# A nanobody interface on a Lachnospiraceae toxin

The target was a toxin from Lachnospiraceae, possibly a single domain of a larger protein. Its binding site spanned several β-strands and their neighbouring loops, with nonpolar and charged side chains lying close together.

Target sequence: MEVIIIKSTKDDIQFSTGYLMLDLDYDTSDIVERLKELTLAEYSETLIDKDDSNPPLLFVFGKSIDNKLVYIKLKIKGNTSKKILCLSFHYARHNMNFPYK

Starting nanobody (VHH): EVQLVESGGGVVQPGRSLRLSCAASGFTFSKYFMHWVRQAPGKGLEWIGNIHVKGSTNYNPSLKSLVTISRDDSTNTLYLQMNSLRAEDTAIYYCAREGPPDNNHDEGGYSLYWGKGTLVTVSS

Structure prediction before any mutation:
């Protein structure tokens, strides 16, 4: 399974992937390891991607890293050889809900 | 309170057709995009398609020839017609109402309000 990290380039720099990576001293391999650790208890919600409907489902997770809540948004592409696109990996702006926790 | 109640699931033989219904209440049904999503045993969620407020539809390309989504705004009911059912179509089928943009996150994505689901088992 292939993992592709899309680094957020947002106006609110403190909620960008780059900011998180500098703050935690992370490279992309650290992000991939945190994604491998995700559990059902960390699942938050499923969203519809209005920008890319192929496929349109987005899966949101919240993970506590160093006592800070990290927002993670994934898309799974491919039929037989699945790819995981990590569209968001940054500090959460707001509290999150965890239906399976 | 938004409520979505799916019905019409059950055991069906391969090659047969099945129509699922989703009864909606607690909101103005005619003003919302509606979706069908399924989850096969031990698998992740798979989007089936949606239907816009004016009735146009979009489908998962891998399912497009097998499914039809329709809505009846006078009865607040969403439908999923499935044809030529196969064992891999065994799943819990959910209807979902499209919600507002998720304002906890500004990177796209719209919330969903889920129904309870209905189980379809395709088995000889």
């Amino acid at each position: 399974m292939e993992v592709i990290i899309i680094k957020s380039t947002k106006d609110d720099i403190q909620f960008s992937t780059g900011y998180l990576m500098l703050d935690l001293d992370y490279d992309t391999s650290d992000i991939v390891e945190r994604l491998k650790e995700l559990t059902l208890a960390e699942y938050s919600e499923t969203l519809i991607d209005k920008d890319d409907s192929n496929p349109p489902l987005l899966f949101v997770f919240g993970k506590s890293i160093d006592n800070k809540l990290v927002y993670i948004k994934l898309k799974i592409k491919g039929n037989t050889s699945k790819k995981i696109l990590c569209l968001s990996f940054h500090y959460a702006r707001h509290n999150m809900n965890f239906p399976y926790k | 309170e938004v409520q979505l109640v799916e019905s019409g699931g059950g055991v069906v033989q391969p090659g047969r057709s099945l129509r699922l219904s989703c009864a909606a209440s607690g909101f103005t049904f005619s003003k919302y995009f509606m979706h069908w999503v399924r989850q096969a045993p031990g698998k992740g969620l798979e989007w089936i398609g949606n239907i816009h407020v004016k009735g146009s539809t979009n489908y998962n390309p891998s399912l497009k020839s097998l499914v039809t989504i329709s809505r009846d705004d006078s009865t607040n009911t969403l439908y999923l017609q499935m044809n030529s059912l196969r064992a891999e179509d065994t799943a819990i089928y959910y209807c979902a109402r499209e919600g507002p943009p998720d304002n906890n996150h500004d990177e796209g994505g719209y919330s969903l309000y889920w129904g309870k689901g209905t189980l379809v088992t395709v088995s000889s």

All structures and binding effects were computed with a model, not measured. Residues were numbered sequentially along each chain, without an antibody numbering scheme. Each mutant was compared with the template, meaning the best design up to that point.

In the starting complex, the binder's framework residues Leu45, Trp47 and Trp114 together covered target Thr46, Pro56, Leu57 and Phe59. Binder His35, in the first complementarity-determining region (CDR1), lay against target Ile48. The long CDR3 loop supplied the rest, including a salt bridge from its Glu98 to target Lys50.

## CDR3 from target Lys10 to Ile48

With p.Glu107Trp, computed binding went down. Binder Glu107 had formed a hydrogen bond to target Ser8 and a salt bridge with target Lys10. The model could not place the mutant reliably, leaving its contacts unknown, but a bulky indole ring may have fitted poorly in this polar spot.

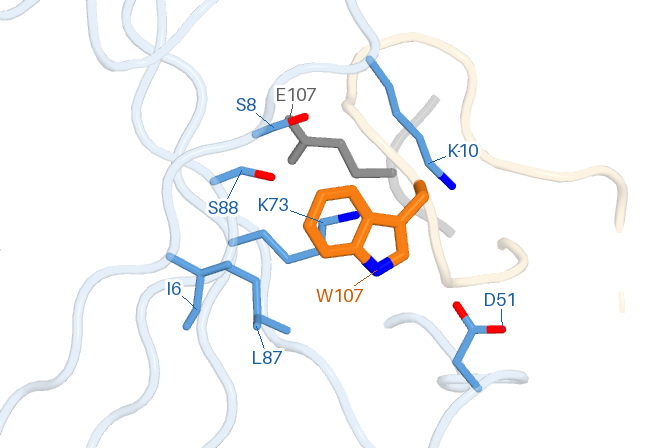
The change p.Glu107Trp near target Ser8, Lys10 and Lys73, with the old side chain in gray, the new one in orange and target residues in blue. Dashes in these pictures mark polar contacts in a single prediction; only those that persist from model to model count as bonds in the text.

The mutant combining p.Tyr110Leu and p.Leu112Trp came out far behind in the prediction. Binder Tyr110 had made a backbone-to-backbone hydrogen bond with target Ile48 and rested on target Lys50, while binder Leu112 lay against that same isoleucine. No dependable structure emerged. Tryptophan may have crowded a snug nonpolar contact, although this mutant could not separate the two changes.

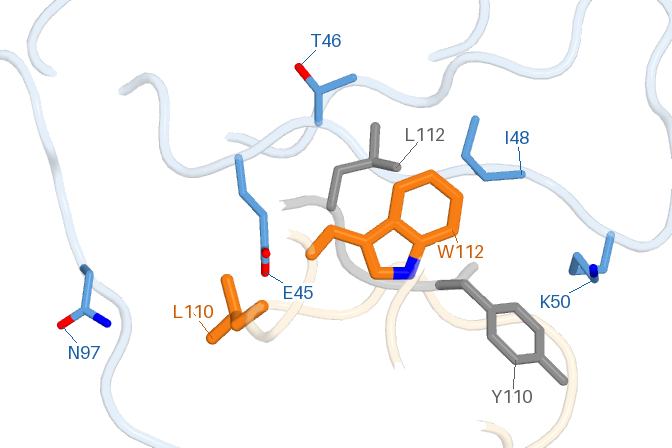
The changes p.Tyr110Leu and p.Leu112Trp, laid onto the template's pose beside target Thr46, Ile48 and Lys50.

Together, p.Asp102His and p.Leu112Tyr made the nanobody much less likely to bind, by the model. Binder Asp102 had touched target Leu47 and sat near the like charge of target Glu45. Removing that repulsion brought no net benefit, and the mutant's placement was uncertain. An aromatic ring at binder position 112 was again a possible cause, as was the new histidine.

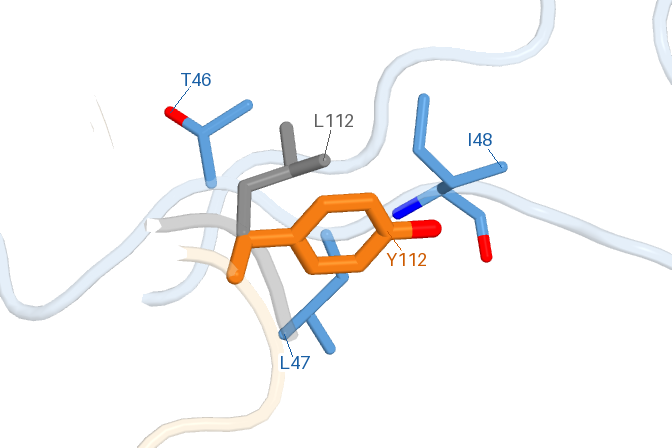
The change p.Leu112Tyr, laid onto the template's pose beside target Thr46, Leu47 and Ile48.

The single change p.Tyr110Ala was predicted to be harmful. Alanine could in principle have kept the backbone bond to target Ile48, but its methyl group was probably too short to cover target Lys50 as tyrosine had. No reliable pose was available to check this. The starting design remained the template.

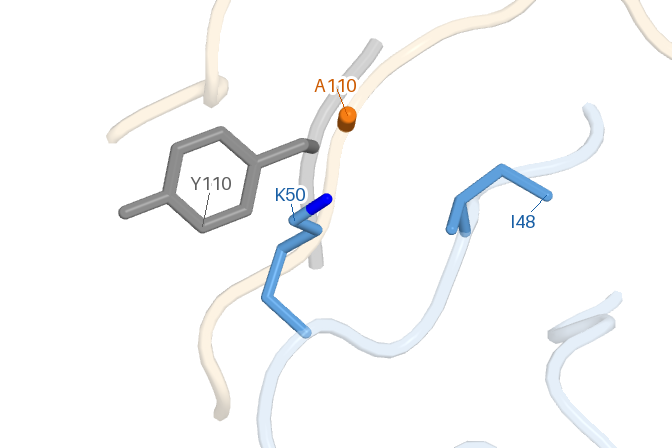
The change p.Tyr110Ala with target Ile48 and Lys50.

## CDR3 around target Tyr71, Lys73 and Leu47

With p.Asn103Gly and p.His105Asp, computed binding went up, and both changes entered the template. Binder His105 had leaned on target Tyr71 and hydrogen-bonded to it. Asp105 stayed against that ring while forming a salt bridge with target Lys73 and hydrogen bonds to target Ser88 and His90. A short carboxylate appeared well suited to this cluster of hydrogen-bond donors.

Binder position 103 only grazed the target before and after, although glycine may have let the loop bend more easily. Elsewhere, binder Asn104 gained contact with target Ala92, and binder Asp106 lost its salt bridge to target Lys10. Neither change could be credited alone.

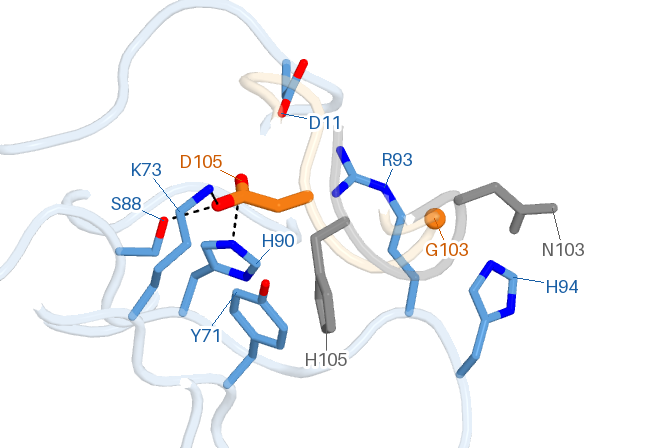
The changes p.Asn103Gly and p.His105Asp among target Tyr71, Lys73, Ser88, His90 and His94.

The pair p.Glu107Gly and p.Gly109Asp was predicted to be very harmful. In the new template, binder Glu107 made a backbone hydrogen bond to target Lys73, and binder Gly109 brushed target Leu47, Ile48, Asp49 and Leu58. The mutant had no trustworthy pose. One possibility was that aspartate at 109 forced a charge into a tight space beside nonpolar residues and another acid.

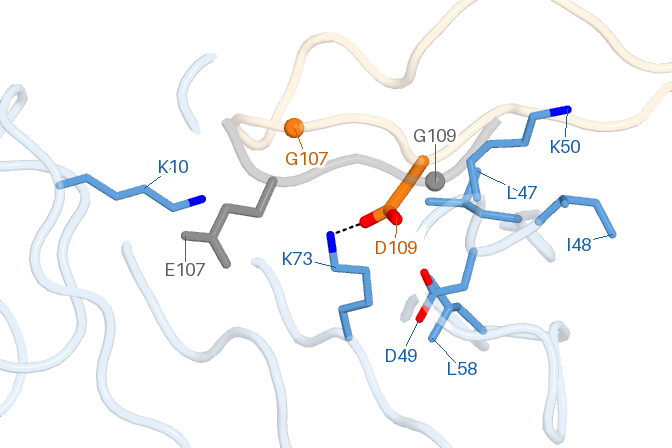
The changes p.Glu107Gly and p.Gly109Asp near target Lys10, Leu47, Asp49, Leu58 and Lys73.

When p.Gly109Asp was paired with p.Asp102Ser, computed binding fell steeply. Binder Asp102 by now rested on target Leu47 and Tyr71 and hydrogen-bonded to the tyrosine, contacts that a shorter serine might have missed. The new arrangement could not be established. Aspartate at 109 was common to this mutant and the previous one, which cast suspicion on it without isolating it.

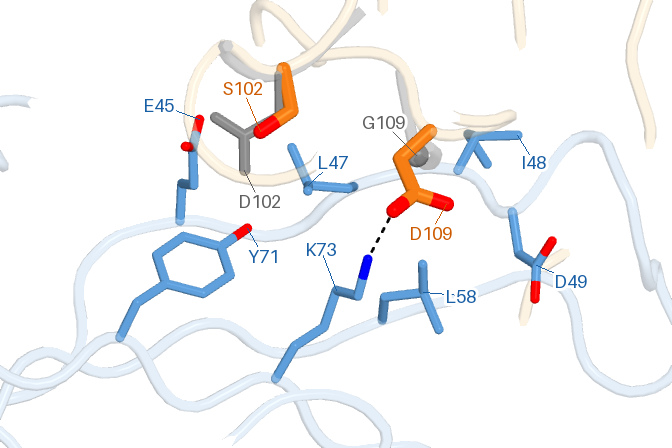
The changes p.Asp102Ser and p.Gly109Asp near target Glu45, Leu47, Asp49 and Tyr71.

The mutant carrying p.Asp102Gly and p.Asn104Asp came out behind in the prediction. Binder Gly102 lost the contacts with target Tyr71 and scarcely reached target Leu47. Binder Asp104 kept asparagine's hydrogen bonds to the backbone of target Arg93 and His94, but lay against the arginine instead of the histidine. Other contacts disappeared too: binder Leu45 with target Thr46, binder Asp105 with target Tyr71, and binder Glu107 with target Lys73. These scattered losses suggested that the nanobody had shifted on the site.

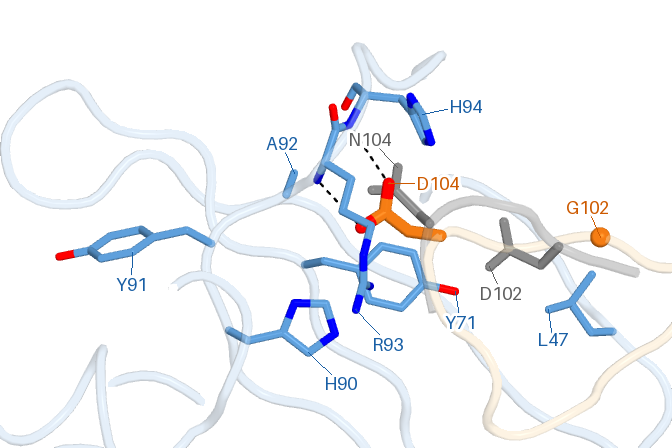
The changes p.Asp102Gly and p.Asn104Asp with target Leu47, Tyr71, Ala92, Arg93 and His94.

## Binder positions 110 and 105

After p.Tyr110Gly, the nanobody was far less likely to bind, by the model, and could not be positioned with confidence. Glycine left no side chain to lie on target Lys50. Its flexibility may also have loosened the stretch of backbone that paired with target Ile48.

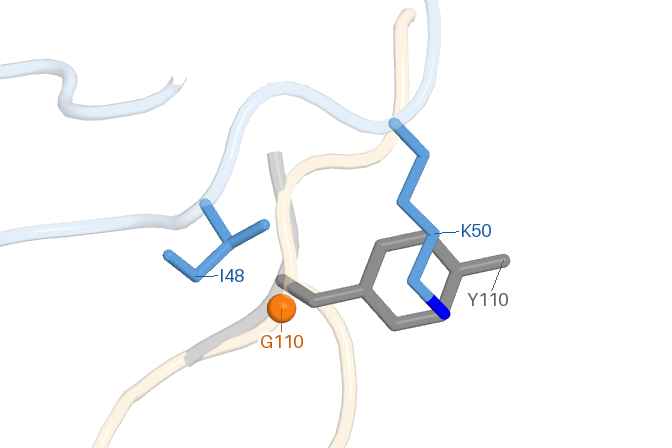
The change p.Tyr110Gly beside target Ile48 and Lys50.

At the same position, p.Tyr110Phe was predicted to be harmless, finishing about level with the template. Phenylalanine preserved both the backbone bond to target Ile48 and the contact with target Lys50. The tyrosine hydroxyl therefore seemed to contribute little. The change was not carried forward.

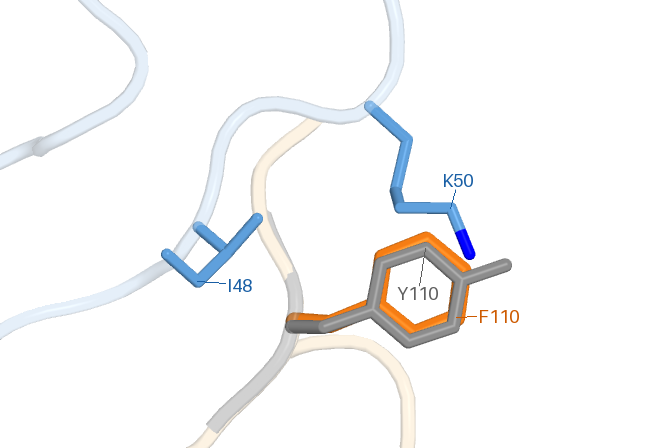
The change p.Tyr110Phe beside target Ile48 and Lys50.

The change p.Asp105Arg sent computed binding sharply down. Binder Asp105 had engaged target Tyr71, Lys73, Ser88 and His90, whereas arginine found no lasting partner. Binder Asp106 picked up contacts with target His90, and binder Asn104 lost target Ala92. A long, positive side chain was probably a mismatch in both size and charge beside the target's lysine.

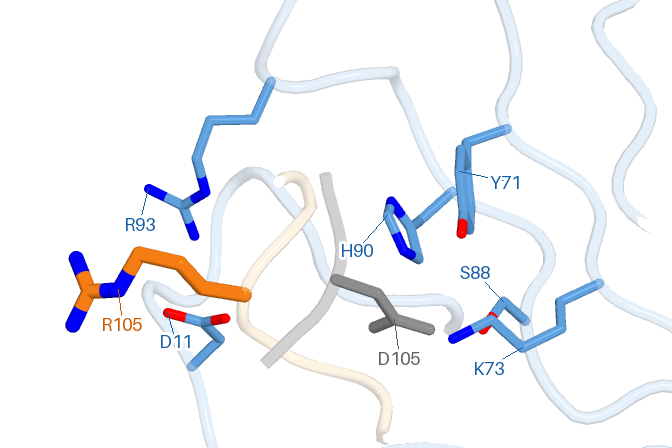
The change p.Asp105Arg among target Tyr71, Lys73, Ser88 and His90.

On its own, p.Tyr110Leu came out ahead in the prediction and joined the template. Leucine made the same backbone bond to target Ile48 and still rested on target Lys50, so the contacts did not explain the gain. Its branched shape may have fitted the lysine's hydrocarbon stem better. The result also pointed to p.Leu112Trp as the likelier problem in the earlier pairing, although the template had changed since then.

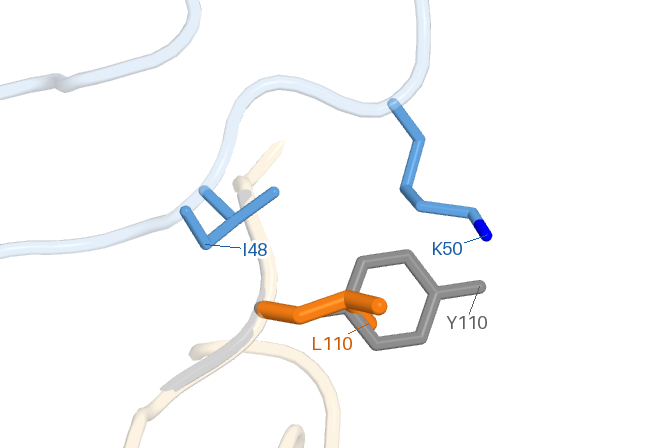
The change p.Tyr110Leu beside target Ile48 and Lys50.

## CDR3 and the neighbouring CDR1

Combining p.Asp102Met with p.Asn104Ile was predicted to be strongly harmful. Binder Asp102 had hydrogen-bonded to target Tyr71, and binder Asn104 to the backbone of target Arg93 and His94. The model gave no dependable view of the replacements. Neither nonpolar side chain was equipped to make those bonds, which plausibly left polar groups on the target without partners.

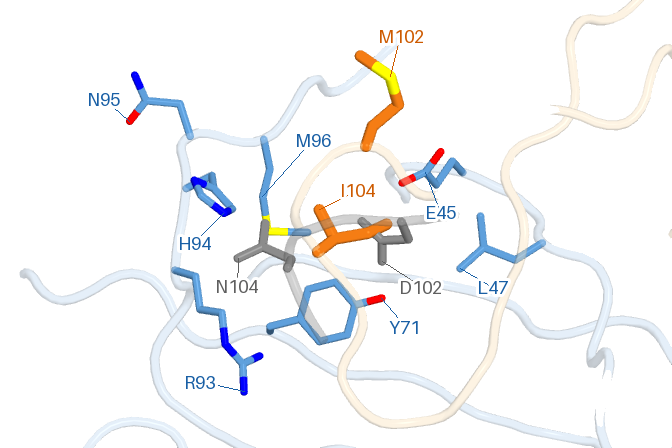
The changes p.Asp102Met and p.Asn104Ile near target Glu45, Leu47, Tyr71, Arg93 and His94.

With p.Phe33Glu and p.Glu107Gly, the nanobody was more likely to bind, by the model, and this mutant became the template. In CDR1, binder Phe33 had made no consistent contact, whereas Glu33 formed a salt bridge with target Lys50. Binder Gly107 gave up glutamate's packing and salt bridge with target Lys10, and its backbone bond to target Lys73 faded to a light touch. The new bridge may have outweighed those losses, or glycine may have relaxed the loop. Either way, glutamate at 107 was dispensable in this setting.

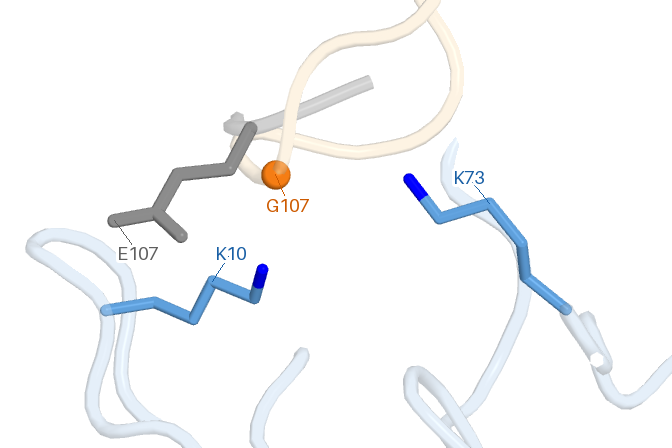
The change p.Glu107Gly with target Lys10 and Lys73.

The mutant with p.Gly109Phe and p.Ser111Leu fell far behind in the prediction. Binder Gly109 had skimmed target Leu47, Ile48 and Leu58, and binder Ser111 had hydrogen-bonded to target Glu45. No convincing complex was obtained. There may have been no room for a ring at 109, and leucine lacked the serine's hydroxyl, so either change could have been responsible.

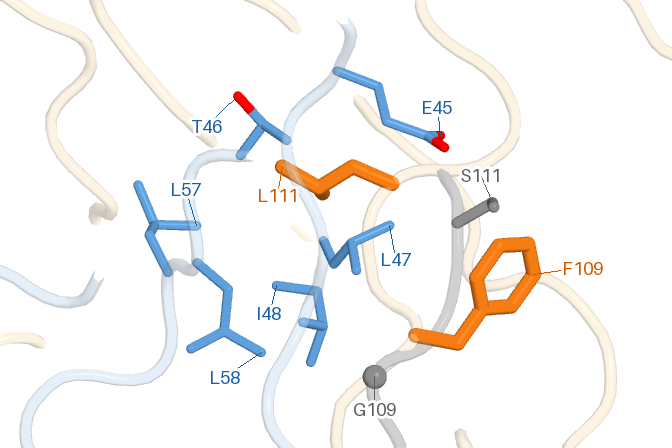
The changes p.Gly109Phe and p.Ser111Leu, laid onto the template's pose near target Glu45, Leu47, Ile48 and Leu58.

With p.Asp105Leu, computed binding went down, and the template was kept. Leucine lost aspartate's contacts with target Tyr71, Lys73, Ser88 and His90, and only brushed target Lys10 and Arg93. Binder Asp102 took over the salt bridge to target Lys73, binder Gly103 gained a backbone bond to target His94, and binder Asn104 traded target Ala92 and His94 for His90. This rearrangement apparently fell short of replacing a carboxylate at 105.

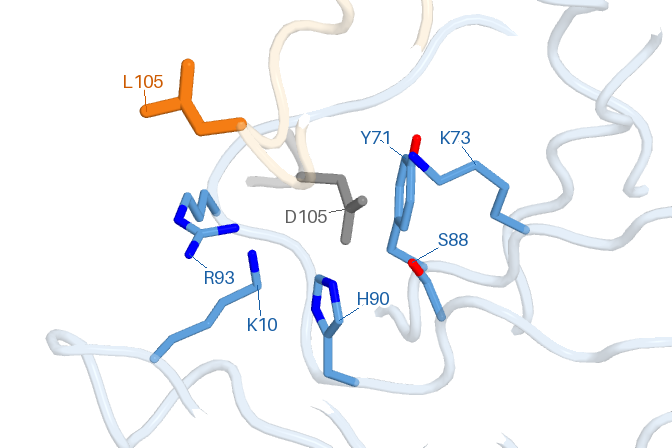
The change p.Asp105Leu among target Lys10, Tyr71, Lys73, Ser88, His90 and Arg93.

## The whole interface

The best design carried p.Phe33Glu, p.Asn103Gly, p.His105Asp, p.Glu107Gly and p.Tyr110Leu. It came out far ahead of the start in the prediction, and its interface was modelled with moderate confidence.

Final nanobody: EVQLVESGGGVVQPGRSLRLSCAASGFTFSKYEMHWVRQAPGKGLEWIGNIHVKGSTNYNPSLKSLVTISRDDSTNTLYLQMNSLRAEDTAIYYCAREGPPDGNDDGGGLSLYWGKGTLVTVSS

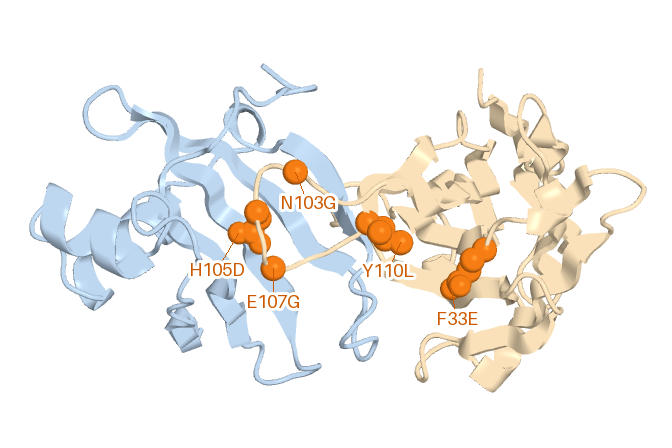
The final complex, with the target in pale blue, the binder in pale orange and side chains that differ from the start as orange spheres.

Along the target's strands, the predictions favored a binder with close, mostly nonpolar packing. Binder His35, Leu45, Trp47, Leu112 and Trp114 provided it, although only 112 was varied. Binder position 110 paired its backbone with target Ile48 and did best with a substantial nonpolar side chain on target Lys50: leucine led, tyrosine and phenylalanine were about equal, and alanine and glycine trailed.

Opposite the target's lysines, the predictions favored acids. The clearest case was binder Asp105 at target Lys73, Ser88 and His90. Binder Glu33 and Glu98 met target Lys50, while binder Asp106 paired with target Arg93. Small polar residues at binder positions 102, 104 and 111 added hydrogen bonds, as did the backbone of Gly108, but none of these supporting residues was tested alone.

The predictions argued against arginine or leucine at binder position 105, tryptophan at 107 and very small residues at 110. Less firmly, because the changes came in pairs, they also argued against replacing binder Gly109, putting an aromatic ring at 112, or stripping the hydrogen-bonding groups from 102, 104 and 111.